# An antibody Fv against an SRCR domain of human M160

Our starting design is an antibody Fv, modelled against an SRCR domain of human scavenger receptor cysteine-rich type 1 protein M160.

Target: IRVRGGDTECSGRVEIWHAGSWGTVCDDSWDLAEAEVVCQQLGCGSALAALRDASFGQGTGTIWLDDMRCKGNESFLWDCHAKPWGQSDCGHKEDAGVRCS

Starting design: VH: QVQLVESGGGVVRPGRSLRLSCAASGFTLIKYGMNWVRQAPGKGLEWVAYIGMFWGWTYYRDSVKGRFTISRDDSKNTLYLQMNSLRTEDTAVYYCARLPVPLVGRKLAEPTEDVWGLGTTVTVSS VL: DIVMTQSPLSLSVTPGEPASISCRSSQSLLFIEPFSFLDWYLQKPGHSPQLLIYLGSNRASGVPDRFSGSGSGTEYTLKISRVEAEDVGVYYCMQIYKNPPTFGQGTKLEIK

Here is the predicted structure of the unmutated complex.
Amino acid sequence: IRVRGGDTECSGRVEIWHAGSWGTVCDDSWDLAEAEVVCQQLGCGSALAALRDASFGQGTGTIWLDDMRCKGNESFLWDCHAKPWGQSDCGHKEDAGVRCS
Amino acid sequence: QVQLVESGGGVVRPGRSLRLSCAASGFTLIKYGMNWVRQAPGKGLEWVAYIGMFWGWTYYRDSVKGRFTISRDDSKNTLYLQMNSLRTEDTAVYYCARLPVPLVGRKLAEPTEDVWGLGTTVTVSS
Amino acid sequence: DIVMTQSPLSLSVTPGEPASISCRSSQSLLFIEPFSFLDWYLQKPGHSPQLLIYLGSNRASGVPDRFSGSGSGTEYTLKISRVEAEDVGVYYCMQIYKNPPTFGQGTKLEIK
């Protein structure tokens, strides 16, 4: 997992390495619980904002995860409830992002 | 009704300890980042400490780091501030607060509402 | 730490007249246009603080539309178009761009 296009190394569009390529996460159901999991997974402390609508710019490739529903205490983003890998009706105008501490 | 109620303030001598409590009702404390903010008599607001949701990452202002510990007890839905090695400059009203964290789209932002307690007074004097 | 500087530190306003409070930061608080990590709080006499404006210009729930926030980068302004008696108190800007969060010194608003 990594973030791209942000103002710090702990902020940006969320990207996931899966099945040999980097892809993005759709912002459907994206809120602070999902952002908290990402920030924890990156070692970036607590989430300060959750971002929708490709606020850090559009990514490319496959939209790997969609309809994320985290409790907030998961060790990895892909441990949260979501649609199956690669199943999304989203476009990159809906890429999710985070701003961590 | 969403509410925060602080307690545990008092008058103590320098070098002593106090533990502040903040009881939350109407929401589940662990699902939110929580703050302590203080205000010295006649002075402005000063952020003191923060604990993040679930994982509980903690952050402190430099002047209290190593002396104060923010924590929470999920079973009691209560936030704490353990204050050790108190100094006269720690004299203040201490508020616990749930401050908004934004959810941001291109032209829209949606915060949670802010929630503050009424404050509890800590006086550190000889 | 990001230093927040408010101006004026106090003002006395005739009811019905406008008021303007400035807040300057030691570094940019701009997040993504038009949003900045700058909030405004009001503390009425004898009360806890309450949020007025978040992310530079967005009114919090229940805040009258006579309150408006503007600015970007390092300079921000809170305006009250027609001051009312209930607006008395101390106004604080607060940055949440970077830890630790920091407040301005406060601006005391009184009725003349």

All structures and outcomes here are computed predictions, not assay measurements. Numbering is sequential along each chain; binder residues are marked heavy or light, and the rest are the target's.

In CDR-H3, heavy P102 and V104 pair backbone to backbone with target A50 and R52, along a strand and the loop after it. CDR-H2 covers the target helix bearing E36 and Q40, plus the K71 to N73 loop. The light chain gathers around target F56 and R99.

Each trial is compared with the parent, the best design so far, and only improvements carry forward.

## The target strand and the neighbouring helix

Our first trial, heavy P102K + heavy E110Y, is a predicted setback. The lysine gives up proline's backbone bond to target A50 and bonds to A47 instead, while heavy L103 pairs with L48, suggesting that the loop slips along the strand. Heavy 110 makes no steady contact either way.

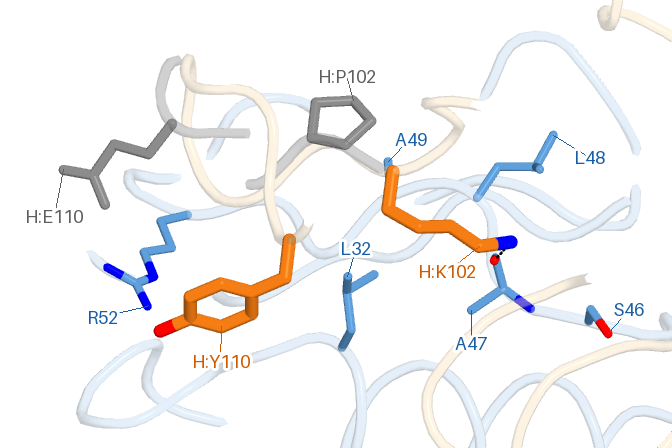
Heavy P102K + heavy E110Y with target L32, A47 and L48, showing old side chains in gray, new ones in orange and target residues in blue. Dashes in these pictures mark polar contacts in a single prediction; a bond that most other predictions lack is treated as absent in the text.

The model suggests that heavy W57V + light F37L leaves affinity lower than before. The small valine loses tryptophan's hydrogen bond to target Q40 and its packing on Q40 and G45. The leucine keeps R99 but lets go of A49. Either loss could contribute.

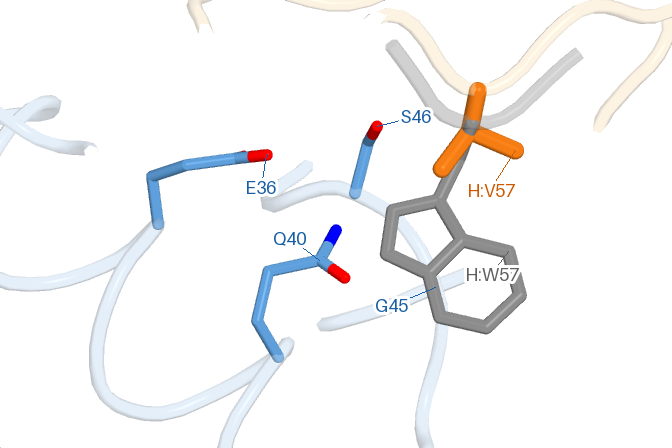
Heavy W57V with target Q40, G45 and S46.

Prediction places heavy P102F + heavy L103V far above the parent, and both changes carry forward. Phenylalanine has the backbone NH that proline lacks, and heavy 102 now pairs with target L48 as well as A50. The valine keeps R52 and trades A50 for L32. Longer strand pairing is a plausible reason, though we cannot separate the two changes.

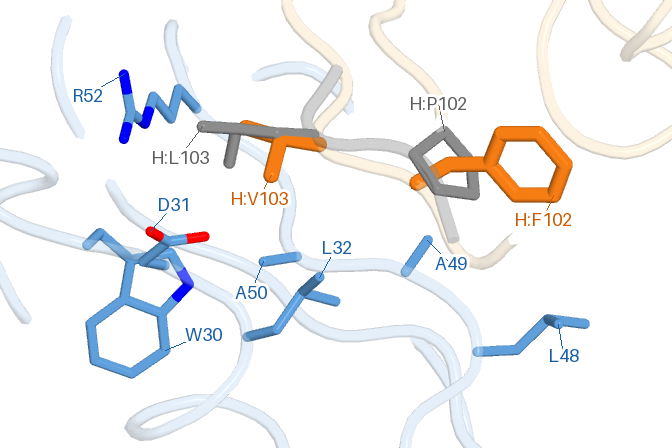
Heavy P102F + heavy L103V with target L32, L48, A50 and R52.

For heavy M53N + heavy F102I, the computed verdict is a large setback. Asparagine still lies against target E36, as methionine does. Isoleucine keeps the backbone bond to A50 but loses the one to L48, so simply having an NH seems insufficient.

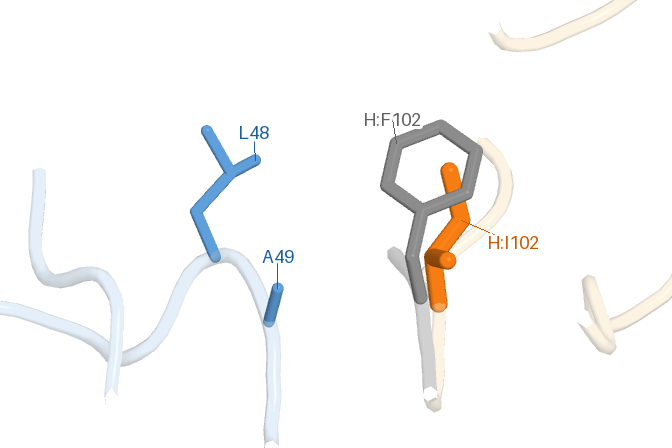
Heavy F102I with target L48 and A49.

With heavy V104I + light F31L, modelled affinity is slightly higher, and this becomes the parent. Isoleucine retains both backbone bonds and adds hydrophobic packing on target A49 and L51. The leucine keeps only R99, giving up A49, L51 and F56, so the heavy chain appears to take over part of that surface.

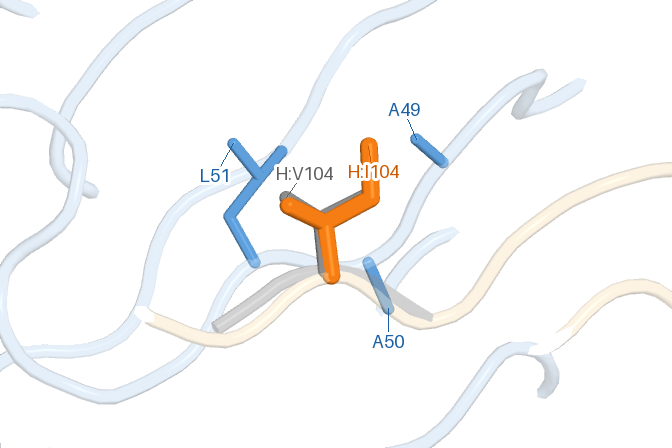
Heavy V104I with target A49, A50 and L51.

## The target loops around N73 and R52

Heavy W55K + light I96Q is predicted to stand level with the parent. Heavy 55 leaves target Q40 to touch N73 and bond to the backbone of E74, perhaps an even trade. Light 96 only grazes L48, before and after.

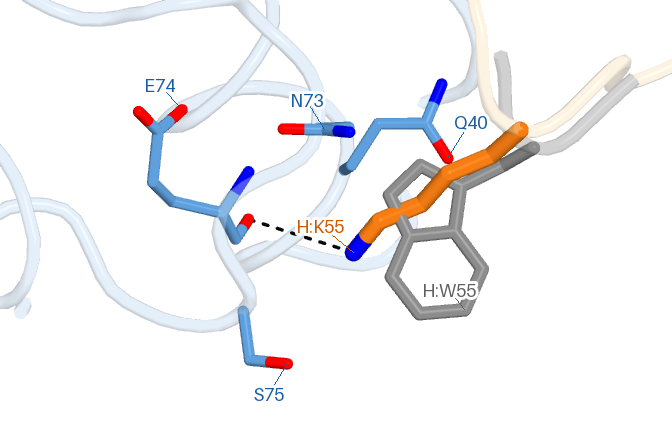
Heavy W55K with target Q40, N73 and E74.

Next, heavy G52S + heavy G105Y comes out as neutral in the prediction. Serine, like glycine, hardly reaches target S46. Tyrosine settles against R52, but heavy V103 loses its own contact there, which may cancel any gain.

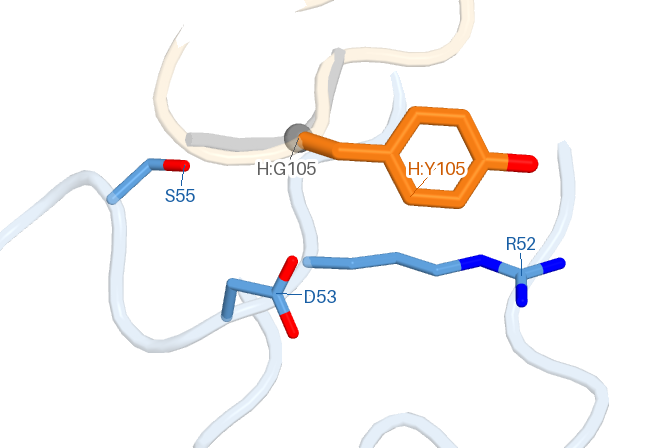
Heavy G105Y with target R52, D53 and S55.

The model suggests that heavy V103M + light F37Q leaves affinity far lower. Methionine keeps target R52 but shifts from L32 to D31, and glutamine loses the ring's packing on L48 and R99. Two target leucines each lose a hydrophobic partner, a likely cost.

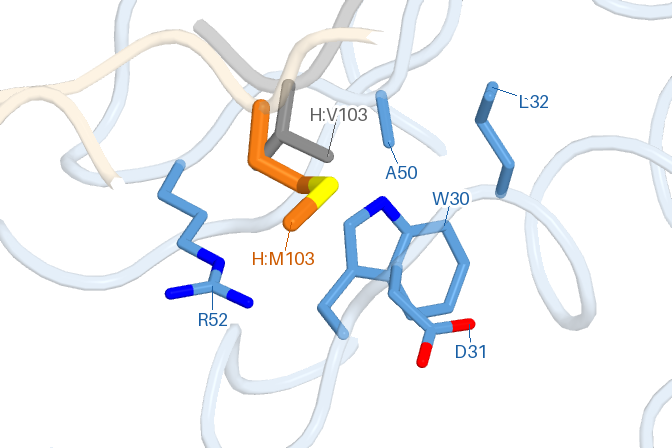
Heavy V103M with target D31, L32 and R52.

## Around target R99 and L48

The calculation puts heavy Y59Q + light Y97D level with the parent. Heavy 59 has only glancing contacts to lose. The aspartate exchanges a hydrogen bond to target D7 for a salt bridge with R99, keeping its backbone bond there. Light K98 now sits near R99 too, and those like charges may offset the bridge.

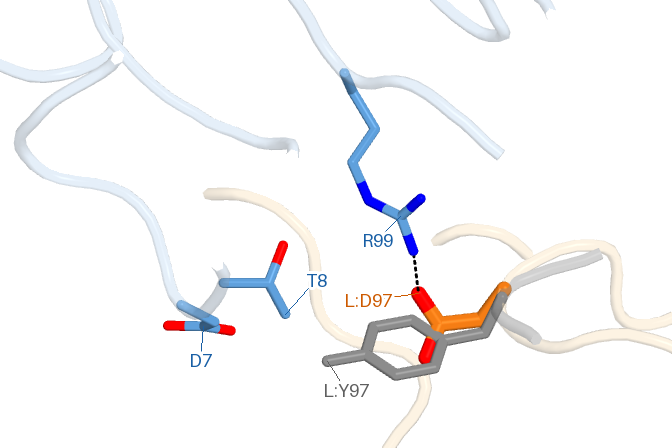
Light Y97D with target D7, T8 and R99.

The predicted result for heavy W55N + light Y97W is neutral. Heavy 55 loses its packing on target Q40 and finds no steady replacement. At light 97, tryptophan rests on D7 and R99 instead of hydrogen bonding to D7. The bond to R99 survives, presumably because it comes from the binder's backbone.

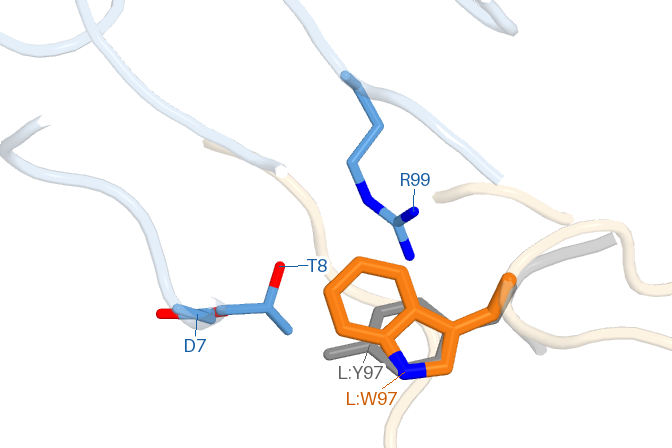
Light Y97W with target D7, T8 and R99.

Heavy V101Q + light Y97W is expected to lower affinity. The tryptophan makes the contacts we just saw, so suspicion falls on the glutamine. It keeps target L32 and bonds to the backbone of A47, but loses valine's packing on L48. A polar group seems a poor exchange between two leucines.

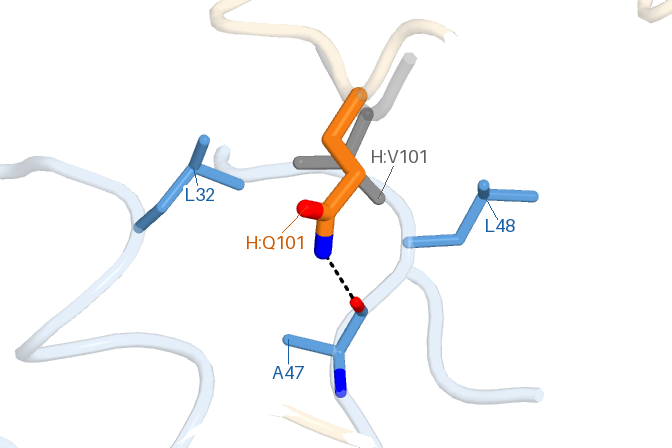
Heavy V101Q with target L32, A47 and L48.

Prediction places heavy F102V + heavy I104V far below the parent. Heavy 104 keeps its backbone bonds and target L51, while packing on A49 passes to heavy 102. Like isoleucine earlier, valine at heavy 102 loses the backbone bond to L48, and heavy V101 again comes off L48. Branching next to the backbone may distort this stretch.

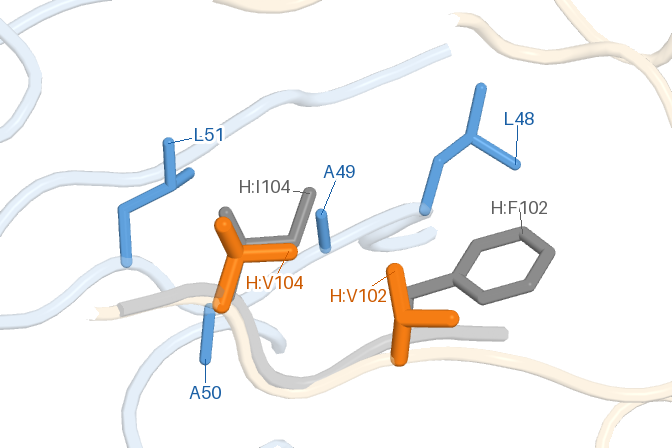
Heavy F102V + heavy I104V with target L48, A49, A50 and L51.

## CDR-H2 and the loops along the strand

For heavy F54T + heavy R106N, the computed verdict is neutral. Threonine loses target K71 but still touches G72 and N73, adding a hydrogen bond to the G72 backbone. Asparagine, like arginine, bonds to D53. Smaller polar residues seem adequate against these target loops.

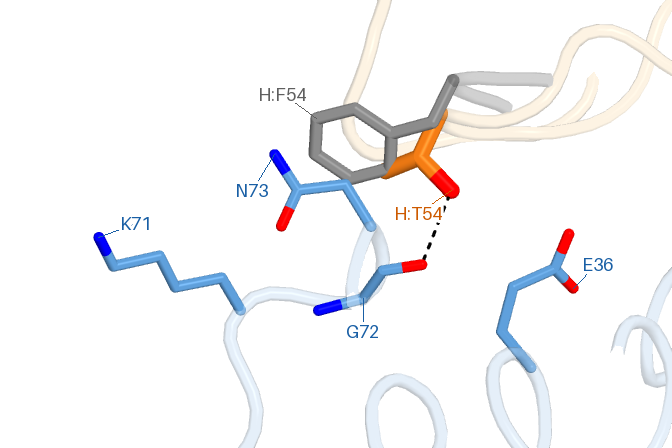
Heavy F54T with target K71, G72 and N73.

The model suggests that heavy Y59V + heavy G105Q leaves affinity where it was. Heavy 59 gives up only faint contacts. Glutamine lies against target R52 and D53 and hydrogen bonds to D53, but heavy R106 loses a bond to that residue, so one may simply replace the other.

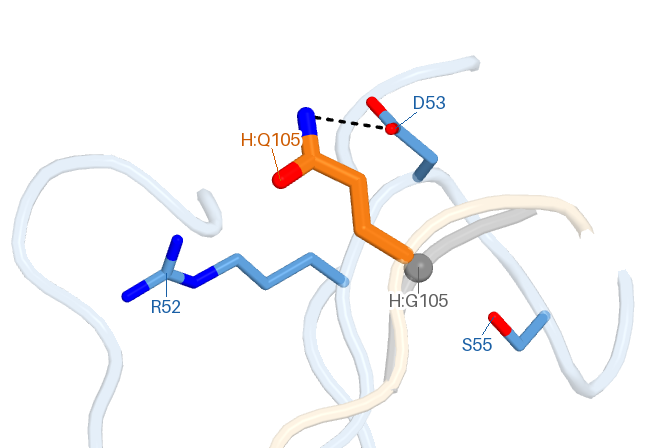
Heavy G105Q with target R52, D53 and S55.

Heavy W57S + heavy F102Y ranks level with the parent in the prediction. Tyrosine preserves the backbone bonds to target L48 and A50. Serine loses tryptophan's broad packing but hydrogen bonds to Q40, which valine's side chain cannot do; that may explain why it is tolerated.

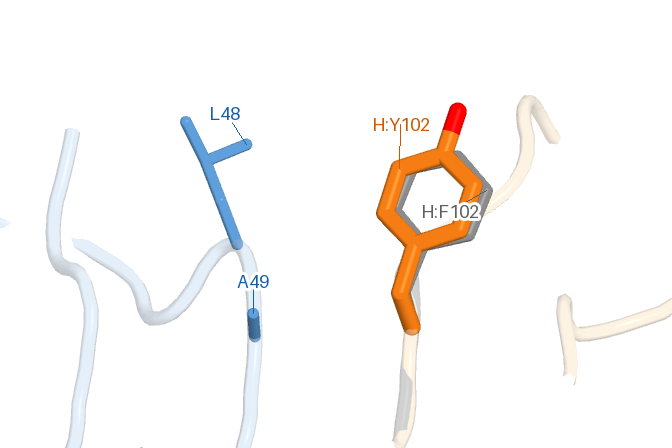
Heavy F102Y with target L48 and A49.

Heavy W55K + light F37L is a slight predicted improvement, and both changes are kept. Lysine only brushes target Q40, where tryptophan packs. Leucine retains the ring's contacts with L48 and R99, and light I96 now also leans on L48. Both changes appear earlier in other pairings without benefit, and the contacts do not clearly explain this small gain.

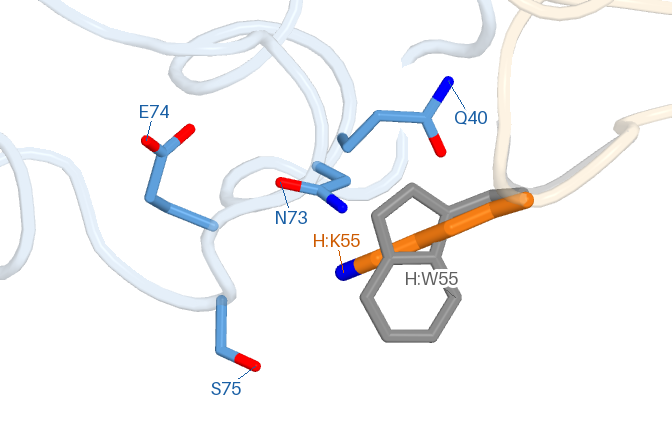
Heavy W55K with target Q40, N73 and E74.

## The whole interface

That brings us to the best design of the series: VH: QVQLVESGGGVVRPGRSLRLSCAASGFTLIKYGMNWVRQAPGKGLEWVAYIGMFKGWTYYRDSVKGRFTISRDDSKNTLYLQMNSLRTEDTAVYYCARLPVFVIGRKLAEPTEDVWGLGTTVTVSS VL: DIVMTQSPLSLSVTPGEPASISCRSSQSLLLIEPFSLLDWYLQKPGHSPQLLIYLGSNRASGVPDRFSGSGSGTEYTLKISRVEAEDVGVYYCMQIYKNPPTFGQGTKLEIK

It carries heavy W55K + P102F + L103V + V104I and light F31L + F37L. It is predicted to rank far above the start, with a confidently modelled interface.

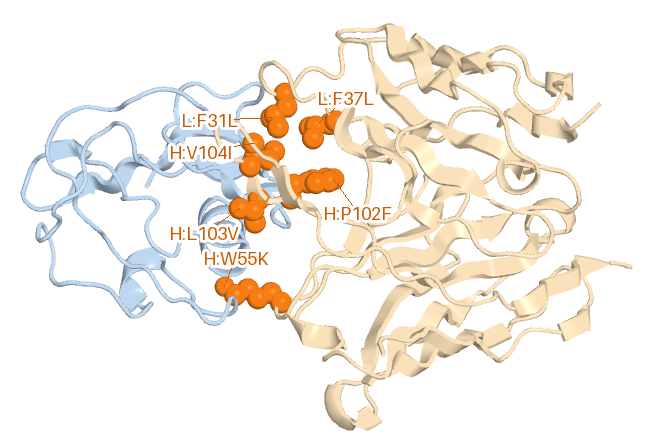
The final complex, with the target pale blue, the binder pale orange and side chains that differ from the start as orange spheres.

So what does this target want? Since the changes come in pairs, preferences at single positions are inferences. Above all, the predictions favor a CDR-H3 that pairs its backbone with target L48, A50 and R52. That goes with an aromatic residue at heavy 102, flanked by compact hydrophobics: valine at heavy 101 and 103, isoleucine at heavy 104.

Around this core, they favor a hydrophobic light 37 against target L48 and R99, a heavy 57 able to hydrogen bond to Q40, and a backbone bond from light 97 to R99, which several side chains allow. Heavy 54, 55, 59, 105 and 106 appear permissive.

The predictions argue against proline, lysine, isoleucine or valine at heavy 102, and more tentatively against valine at heavy 57 and methionine at heavy 103. They also disfavor glutamine at heavy 101 or light 37, where it gives up hydrophobic contact with target L48.